# Redesigning a nanobody against an HMA domain

A glutamate sits near the end of a helix in the target, an HMA domain-containing protein, and with the aspartate beside it forms an acidic corner of the binding site. A nearby helix offers threonine, alanine and valine side chains. The binder is a nanobody, and every structure and outcome here is a computer prediction, not a measurement.

Target sequence: MDGHGNTHRTGARPMSTTVFAVDGMSCGHCEKTVSAGLAVLPGVTAVTADAKAGRVTVTGDVDEAGVRAAVDEAGFVLTGRV

Starting nanobody: QVQLVESGGGLVQPGGSLRLSCAASGFPISTIPGYTIGWFRQAPGQGLEAVAAILADTGAIYYADSVKGRFTISRDNSKNTLYLQMNSLRAEDTAVYYCAALRLRTYSGKRPLNYWGQGTLVTVSS

Computed backbone of the complex, before any changes:
């Protein structure tokens, strides 16, 4: 059961934005570190991070498993989607 | 000691061009394993955004969608210098631009390491 017209919708959203909660960002350079690690993932077009809020905003088509791995490699913990 | 020093920022009108330079020492930019090197920017009141990078695993080049077709990352291994050629500049490109070298993967017990330059300001204004 697949609709040919429905597949066009996945390509019609150029500016998807997802906010993740990230634990462990306690220092000033943490924002640059996590943002850099996420910004280079496939499908990611922009990343902003707010260490005080414990949040990272990712623009683009993201794979949450990939985001979790990159956050972990940067030394932090992805705690969920906001 | 790894040191990264950015230069080349300044004031430019929309539609103009600038070339940023990042002189590296203590780290050969020609070596891919272990380090992603690239350009990141931060606009006033906003978080950090990745602009362009040469990825650690493959040497593949990444560009943010907002800069594709306008910006070109390159390197000169003989000068150990990374460049960002910025064409068709827009007001939204206004930011402090940072050069960074990042080791985000654990490799044989090595800790993640990151090195950042001091930043160079690019202002795009009419």
């Amino acid at each position: 059961m697949d609709g040919h017209g429905n597949t066009h919708r996945t390509g019609a959203r150029p500016m998807s934005t997802t906010v993740f909660a990230v634990d462990g960002m306690s220092c000033g350079h943490c924002e640059k570190t996590v943002s850099a690690g996420l910004a280079v993932l496939p499908g990611v077009t922009a990343v902003t991070a707010d260490a005080k809020a414990g949040r990272v905003t990712v623009t683009g088509d993201v794979d949450e498993a990939g985001v979790r791995a990159a956050v972990d490699e940067a030394g932090f913990v992805l705690t969920g989607r906001v | 000691q790894v040191q990264l020093v950015e230069s080349g920022g300044g004031l430019v009108q929309p539609g103009g061009s600038l070339r940023l330079s990042c002189a590296a020492s203590g780290f050969p930019i020609s070596t891919i394993p272990g380090y992603t090197i690239g350009w990141f920017r931060q606009a006033p009141g906003q978080g950090l955004e990745a602009v362009a990078a040469i990825l650690a695993d493959t040497g593949a080049i990444y560009y943010a969608d907002s800069v594709k077709g306008r910006f070109t990352i390159s390197r000169d291994n003989s000068k150990n210098t990374l460049y960002l050629q910025m064409n068709s500049l827009r007001a939204e490109d206004t930011a402090v631009y940072y050069c960074a070298a990042l080791r985000l993967r654990t490799y044989s017990g090595k800790r993640p390491l990151n090195y950042w330059g001091q930043g160079t300001l690019v202002t795009v204004s009419s």

Residues are numbered sequentially along each chain, not by an antibody scheme. At the start, the binder's framework residues Phe40, Leu48, Ala50 and Trp116 cover the target helix from Lys32 to Ala39. In the binder's CDR3 loop, Leu102 rests against target Ala36, Asn114 hydrogen-bonds to target Thr33, and Arg105 lies against that glutamate, Glu73.

1. If arginine 103 to alanine and arginine 111 to valine go into the binder, is the complex more or less stable? More stable, the prediction says. Neither CDR3 arginine has a steady partner on the target. Afterward, Ala103 only grazes target Glu73 and Val111 stays free, while binder Ala50 gains contact with target Val40. The benefit may be indirect, perhaps through how the loop settles. This variant becomes the running best.

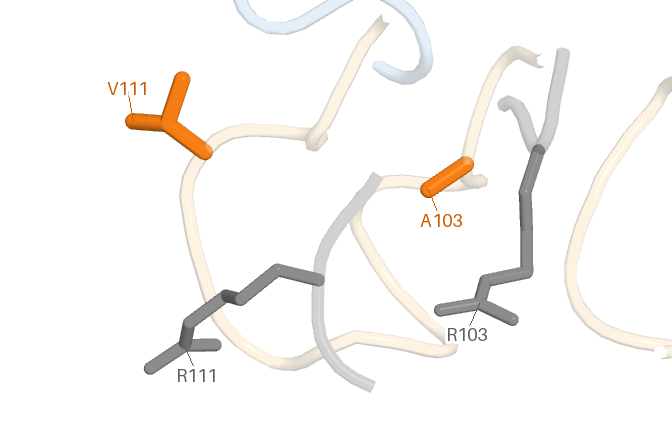
Arginine 103 to alanine and arginine 111 to valine, with old side chains gray and new ones orange; target residues, blue in other close-ups, are too distant to draw. Each close-up shows one of several predicted models, with close polar atoms joined by dashes; the description keeps to bonds found in a majority of the models.

2. Does tyrosine 62 to valine with arginine 105 to asparagine make a stronger binder than the running best, or a weaker one? A weaker one, as modelled. Tyr62 in CDR2 leans on target Val40, which the shorter valine no longer reaches. Binder Arg105 forms a salt bridge with target Asp72 and a backbone-to-backbone hydrogen bond with Glu73. Neutral asparagine still hydrogen-bonds to Glu73 but cannot pair charges. Either loss could explain the result.

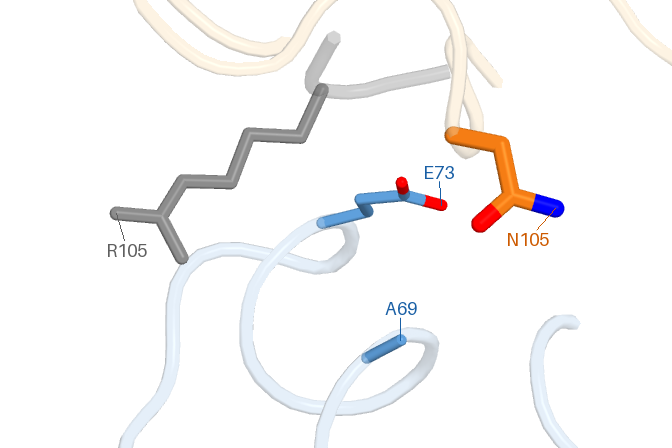
Arginine 105 to asparagine near target Ala69 and Glu73, with the old binder laid onto the new pose.

3. Would tyrosine 62 to tryptophan and arginine 105 to lysine be a step backward? Yes, predicted binding worsens sharply. The variant cannot be placed reliably on the target, so there are no new contacts to read. The changes preserve an aromatic ring and a positive charge, suggesting that exact shape matters at one or both positions.

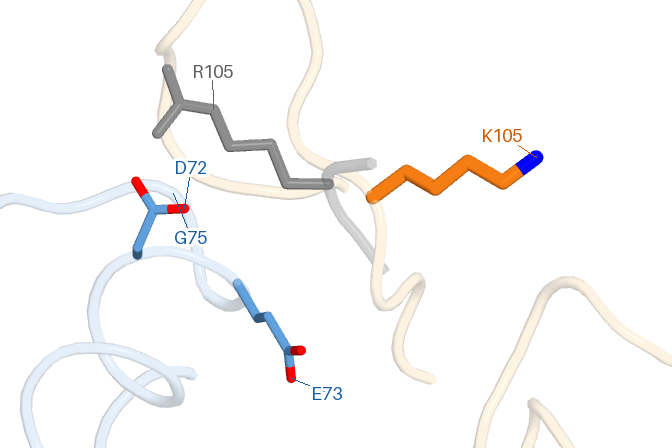
Arginine 105 to lysine near target Asp72, Glu73 and Gly75, with the variant laid onto the earlier pose.

4. Could leucine 104 to valine and proline 112 to leucine boost affinity? No, they are predicted to reduce it greatly. In the running best, Leu104 lies against target Glu73 and Pro112 brushes it, but the variant has no dependable docked position. Valine branches close to the backbone and leucine lacks proline's constraining ring, so either might reshape CDR3.

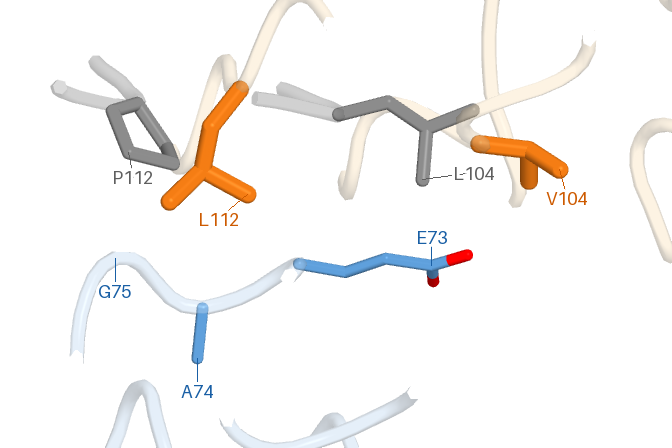
Proline 112 to leucine and leucine 104 to valine beside target Glu73, Ala74 and Gly75.

5. With tyrosine 62 to tryptophan and alanine 103 to tyrosine, is the complex more or less stable? Far less stable, by computation. Binder Tyr62 meets target Val40 and binder Ala103 skims target Glu73; with larger side chains at both positions, the fit becomes uncertain. Tryptophan at 62 now appears in two steep declines, though never alone.

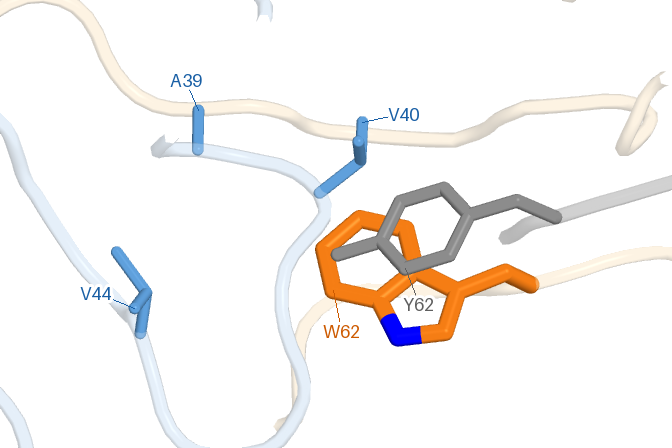
Tyrosine 62 to tryptophan beside target Ala39, Val40 and Val44.

6. Is a variant with proline 112 to tyrosine and asparagine 114 to serine a stronger binder or a weaker one? It is predicted to be weaker. Tyr112 spreads over target Thr33, Glu73 and Ala74, far more than proline touches, and Ser114 adds a hydrogen bond to Thr33 where asparagine now only rests against it. But binder Arg105 loses its backbone pairing with target Glu73, which may outweigh those gains.

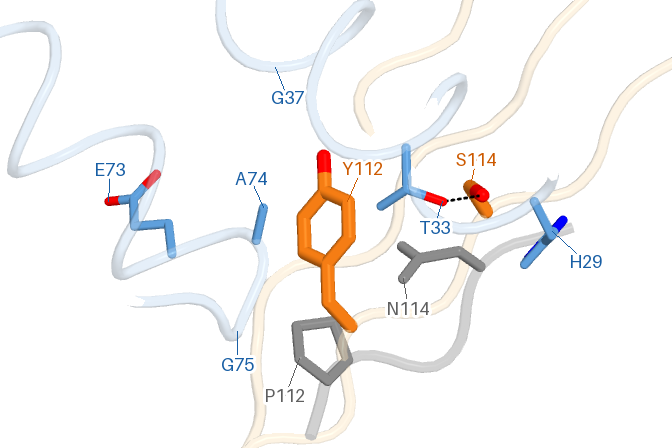
Proline 112 to tyrosine and asparagine 114 to serine, with target residues including Thr33, Glu73 and Ala74.

7. Would leucine 102 to glutamine and proline 112 to lysine set the binder back? Yes, modelled binding is much worse. Leu102 lightly touches target Thr33 and Ala36, and Pro112 is just within reach of target Glu73. Their replacements yield no trustworthy arrangement of the complex. With so little direct contact at stake, one or both originals may be supporting the loop's shape.

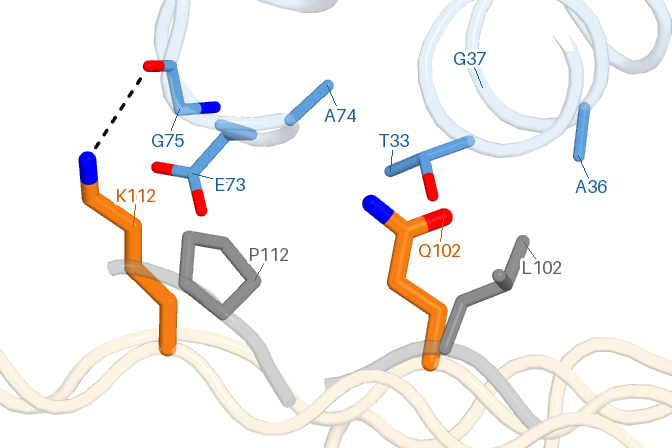
Proline 112 to lysine and leucine 102 to glutamine, with target residues including Thr33, Ala36 and Glu73.

8. Could arginine 105 to asparagine and proline 112 to tyrosine raise affinity? No, expected affinity falls a long way, and where the binder sits is unclear. Asparagine removes the charge that pairs with target Asp72, while tyrosine replaces a proline at the fringe of target Glu73. Each change has already appeared in a poorer variant, and their costs may add up.

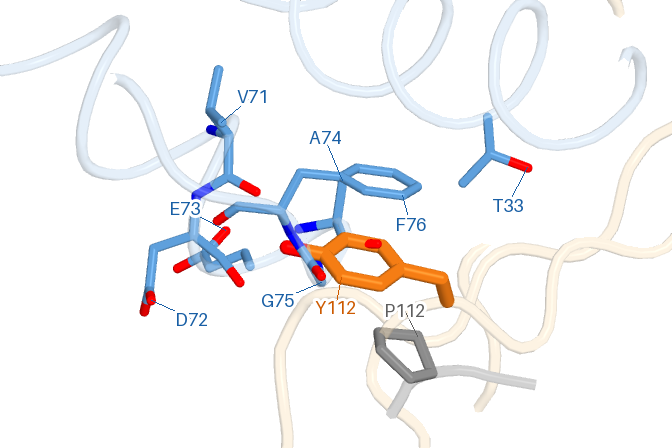
Proline 112 to tyrosine laid onto the earlier pose, with target residues including Thr33, Asp72 and Glu73.

9. If leucine 104 to arginine and threonine 106 to serine go in, does the complex gain or lose stability? It gains predicted stability. Arg104 keeps leucine's contact with target Glu73 and adds a salt bridge. Ser106 hydrogen-bonds to the same glutamate, including through backbone, where threonine has no lasting contact. Binder Arg105 also gains a hydrogen bond to the backbone of target Asp72, although binder Asn114 eases off target Thr33. A positive charge and hydrogen-bond donors plausibly suit this acidic corner. Both changes join the running best.

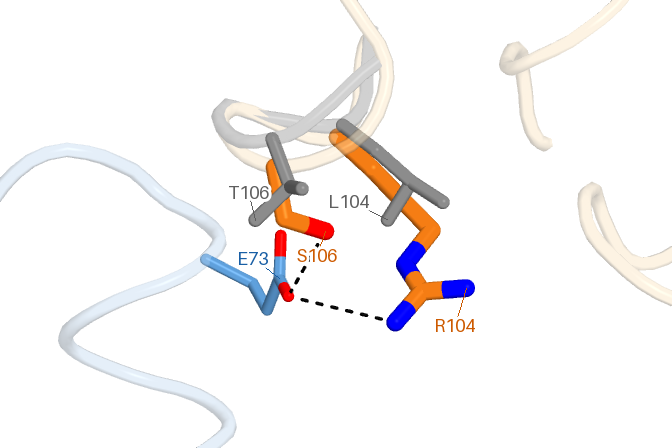
Leucine 104 to arginine and threonine 106 to serine around target Glu73.

10. Which describes lysine 110 to serine with asparagine 114 to serine: a stronger binder or a weaker one? A stronger one, in the prediction. Position 110 has no steady target contact either way. Asn114 hardly reaches target Thr33, whereas Ser114 nestles against it and forms a hydrogen bond. That is a plausible source of the gain, but the same serine appears in the poorer variant 6, so its companions seem to matter. Both changes are carried forward.

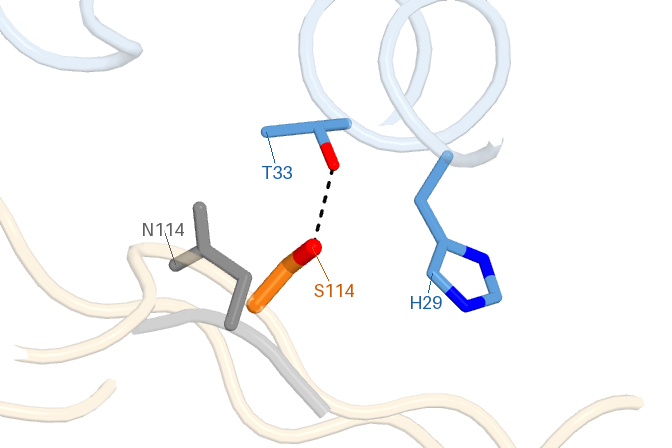
Asparagine 114 to serine beside target His29 and Thr33.

11. Would serine 30 to alanine and serine 108 to glycine be a step backward? Yes, computed binding worsens. Neither position, in CDR1 and CDR3 respectively, holds onto the target before or after. Yet binder Ser106 loses its hydrogen bonds to target Glu73, and binder Arg105 loses a backbone hydrogen bond there too. A flexible glycine may loosen the loop that presents them.

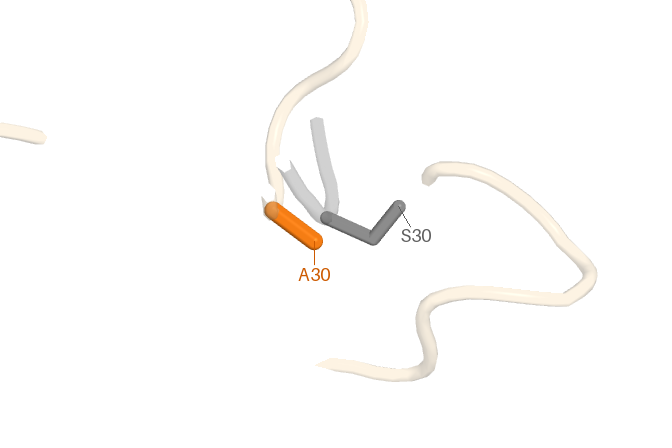
Serine 30 to alanine, with no target residue near enough to draw.

12. Could threonine 36 to isoleucine and serine 108 to glycine strengthen binding? No, they are expected to weaken it severely. Unlike threonine, Ile36 in CDR1 reaches target Val40, while position 108 stays out of contact. Meanwhile, binder Arg104 loses its packing and salt bridge with target Glu73, and binder Arg105 loses its backbone pairing there. The new hydrophobic contact apparently cannot compensate.

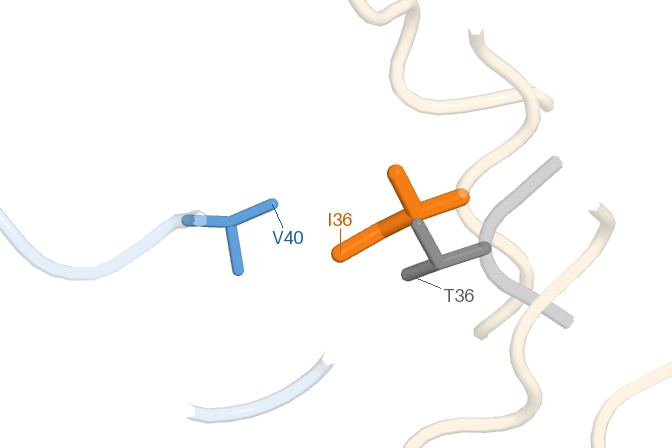
Threonine 36 to isoleucine beside target Val40.

13. With arginine 104 to threonine and serine 114 to tyrosine, is the complex more or less stable? Much less stable, as modelled. Short, neutral Thr104 gives up the salt bridge and only grazes target Glu73, and binder Ser106 loses its hydrogen bonds there. Tyr114 lies across target His29 and Thr33 but lacks serine's hydrogen bond. Trading polar bonds for bulk seems a poor exchange here.

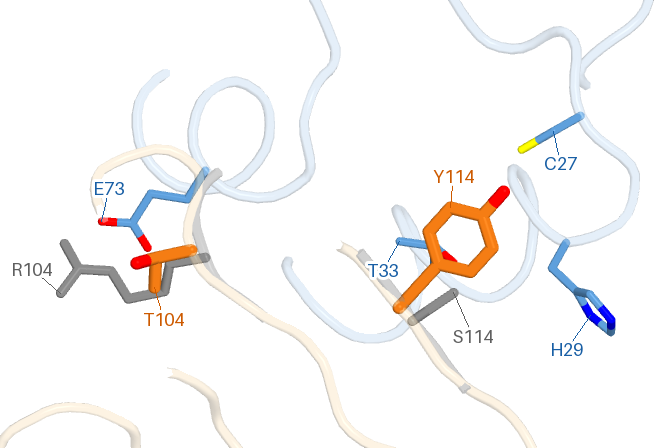
Serine 114 to tyrosine and arginine 104 to threonine, with target Cys27, His29, Thr33 and Glu73.

14. Do tyrosine 62 to phenylalanine and serine 106 to alanine give a stronger binder or a weaker one? A weaker one is predicted. Each change removes a hydroxyl. Phe62 still meets target Val40, but Ala106 lets go of target Glu73. Binder Arg105 also loses its backbone pairing with that glutamate, and binder Trp116 parts from target His29. The contacts point toward the serine's loss as the cause, without isolating it.

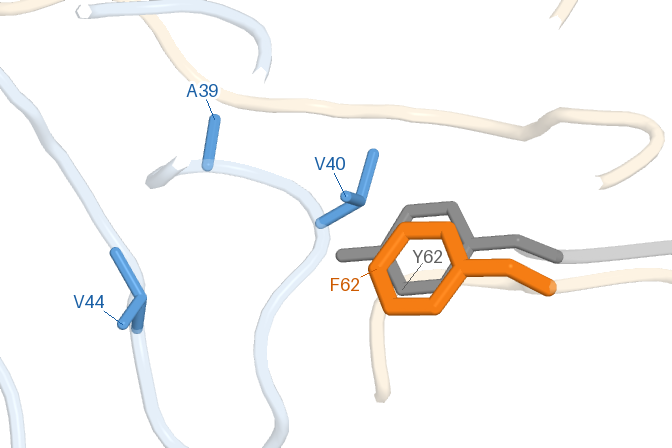
Tyrosine 62 to phenylalanine beside target Ala39, Val40 and Val44.

15. Would isoleucine 32 to leucine and alanine 60 to serine set the binder back? Yes, predicted binding declines. These CDR1 and CDR2 positions make no steady contact with the target in either form, so the contacts do not explain the result.

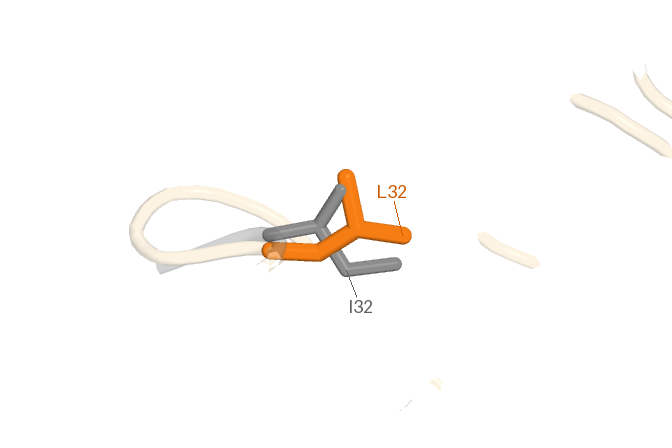
Isoleucine 32 to leucine, with no target residue close enough to show.

16. Could threonine 36 to isoleucine and alanine 56 to threonine boost affinity? No, computed affinity drops steeply. Position 56 stays off the target, and binder Ile36 again reaches target Val40. Binder Tyr62 loses its own contact with that valine, and binder Arg104 again comes away from target Glu73. The echo of variant 12 suggests that isoleucine here shifts the binder at the expense of the salt bridge.

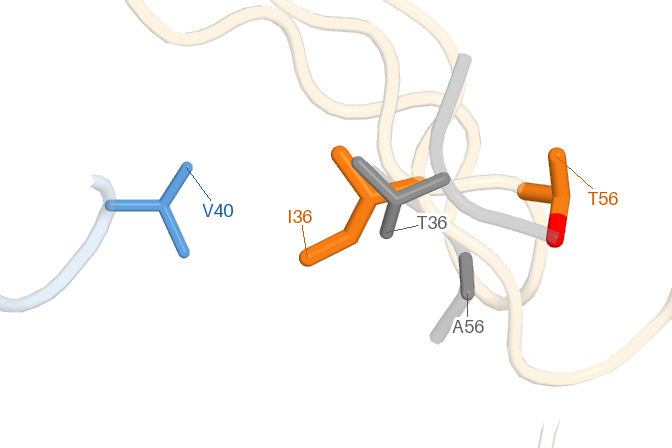
Threonine 36 to isoleucine and alanine 56 to threonine, with target Val40.

The best design overall is variant 10, which carries Ala103, Arg104, Ser106, Ser110, Val111 and Ser114. It is predicted to bind far better than the starting nanobody, and its interface is modelled with confidence.

Final sequence: QVQLVESGGGLVQPGGSLRLSCAASGFPISTIPGYTIGWFRQAPGQGLEAVAAILADTGAIYYADSVKGRFTISRDNSKNTLYLQMNSLRAEDTAVYYCAALARRSYSGSVPLSYWGQGTLVTVSS

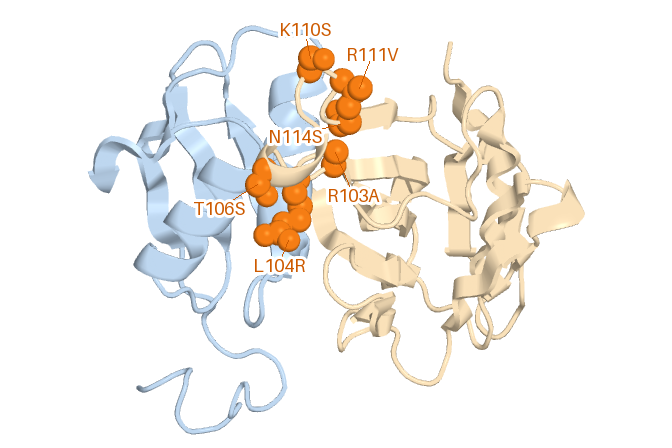
The whole final complex, with the target pale blue, the binder pale orange and side chains that differ from the start as orange spheres.

What does this target want? Because the changes come in pairs, preferences at single positions are inferences. Above all, the predictions favor a positively charged, hydrogen-bonding CDR3 at the acidic corner. Binder Arg104 pairs with target Glu73, binder Arg105 pairs with target Asp72 and holds the neighboring backbone, and binder Ser106 offers the glutamate a small hydroxyl group. Another small hydroxyl side chain, binder Ser114, suits target Thr33.

Along the target helix bearing Ala36, Ala39 and Val40, the favored design keeps a hydrophobic and aromatic surface made of binder Phe40, Leu48, Ala50, Leu55, Tyr62, Leu102 and Trp116. Its Leu48 also pairs backbones with target Val47.

The predictions argue against replacing the binder's Tyr62, Arg105 or Pro112, and against isoleucine at its position 36 or glycine at 108. They also disfavor extra packing elsewhere when it comes at the cost of the bonds to target Glu73.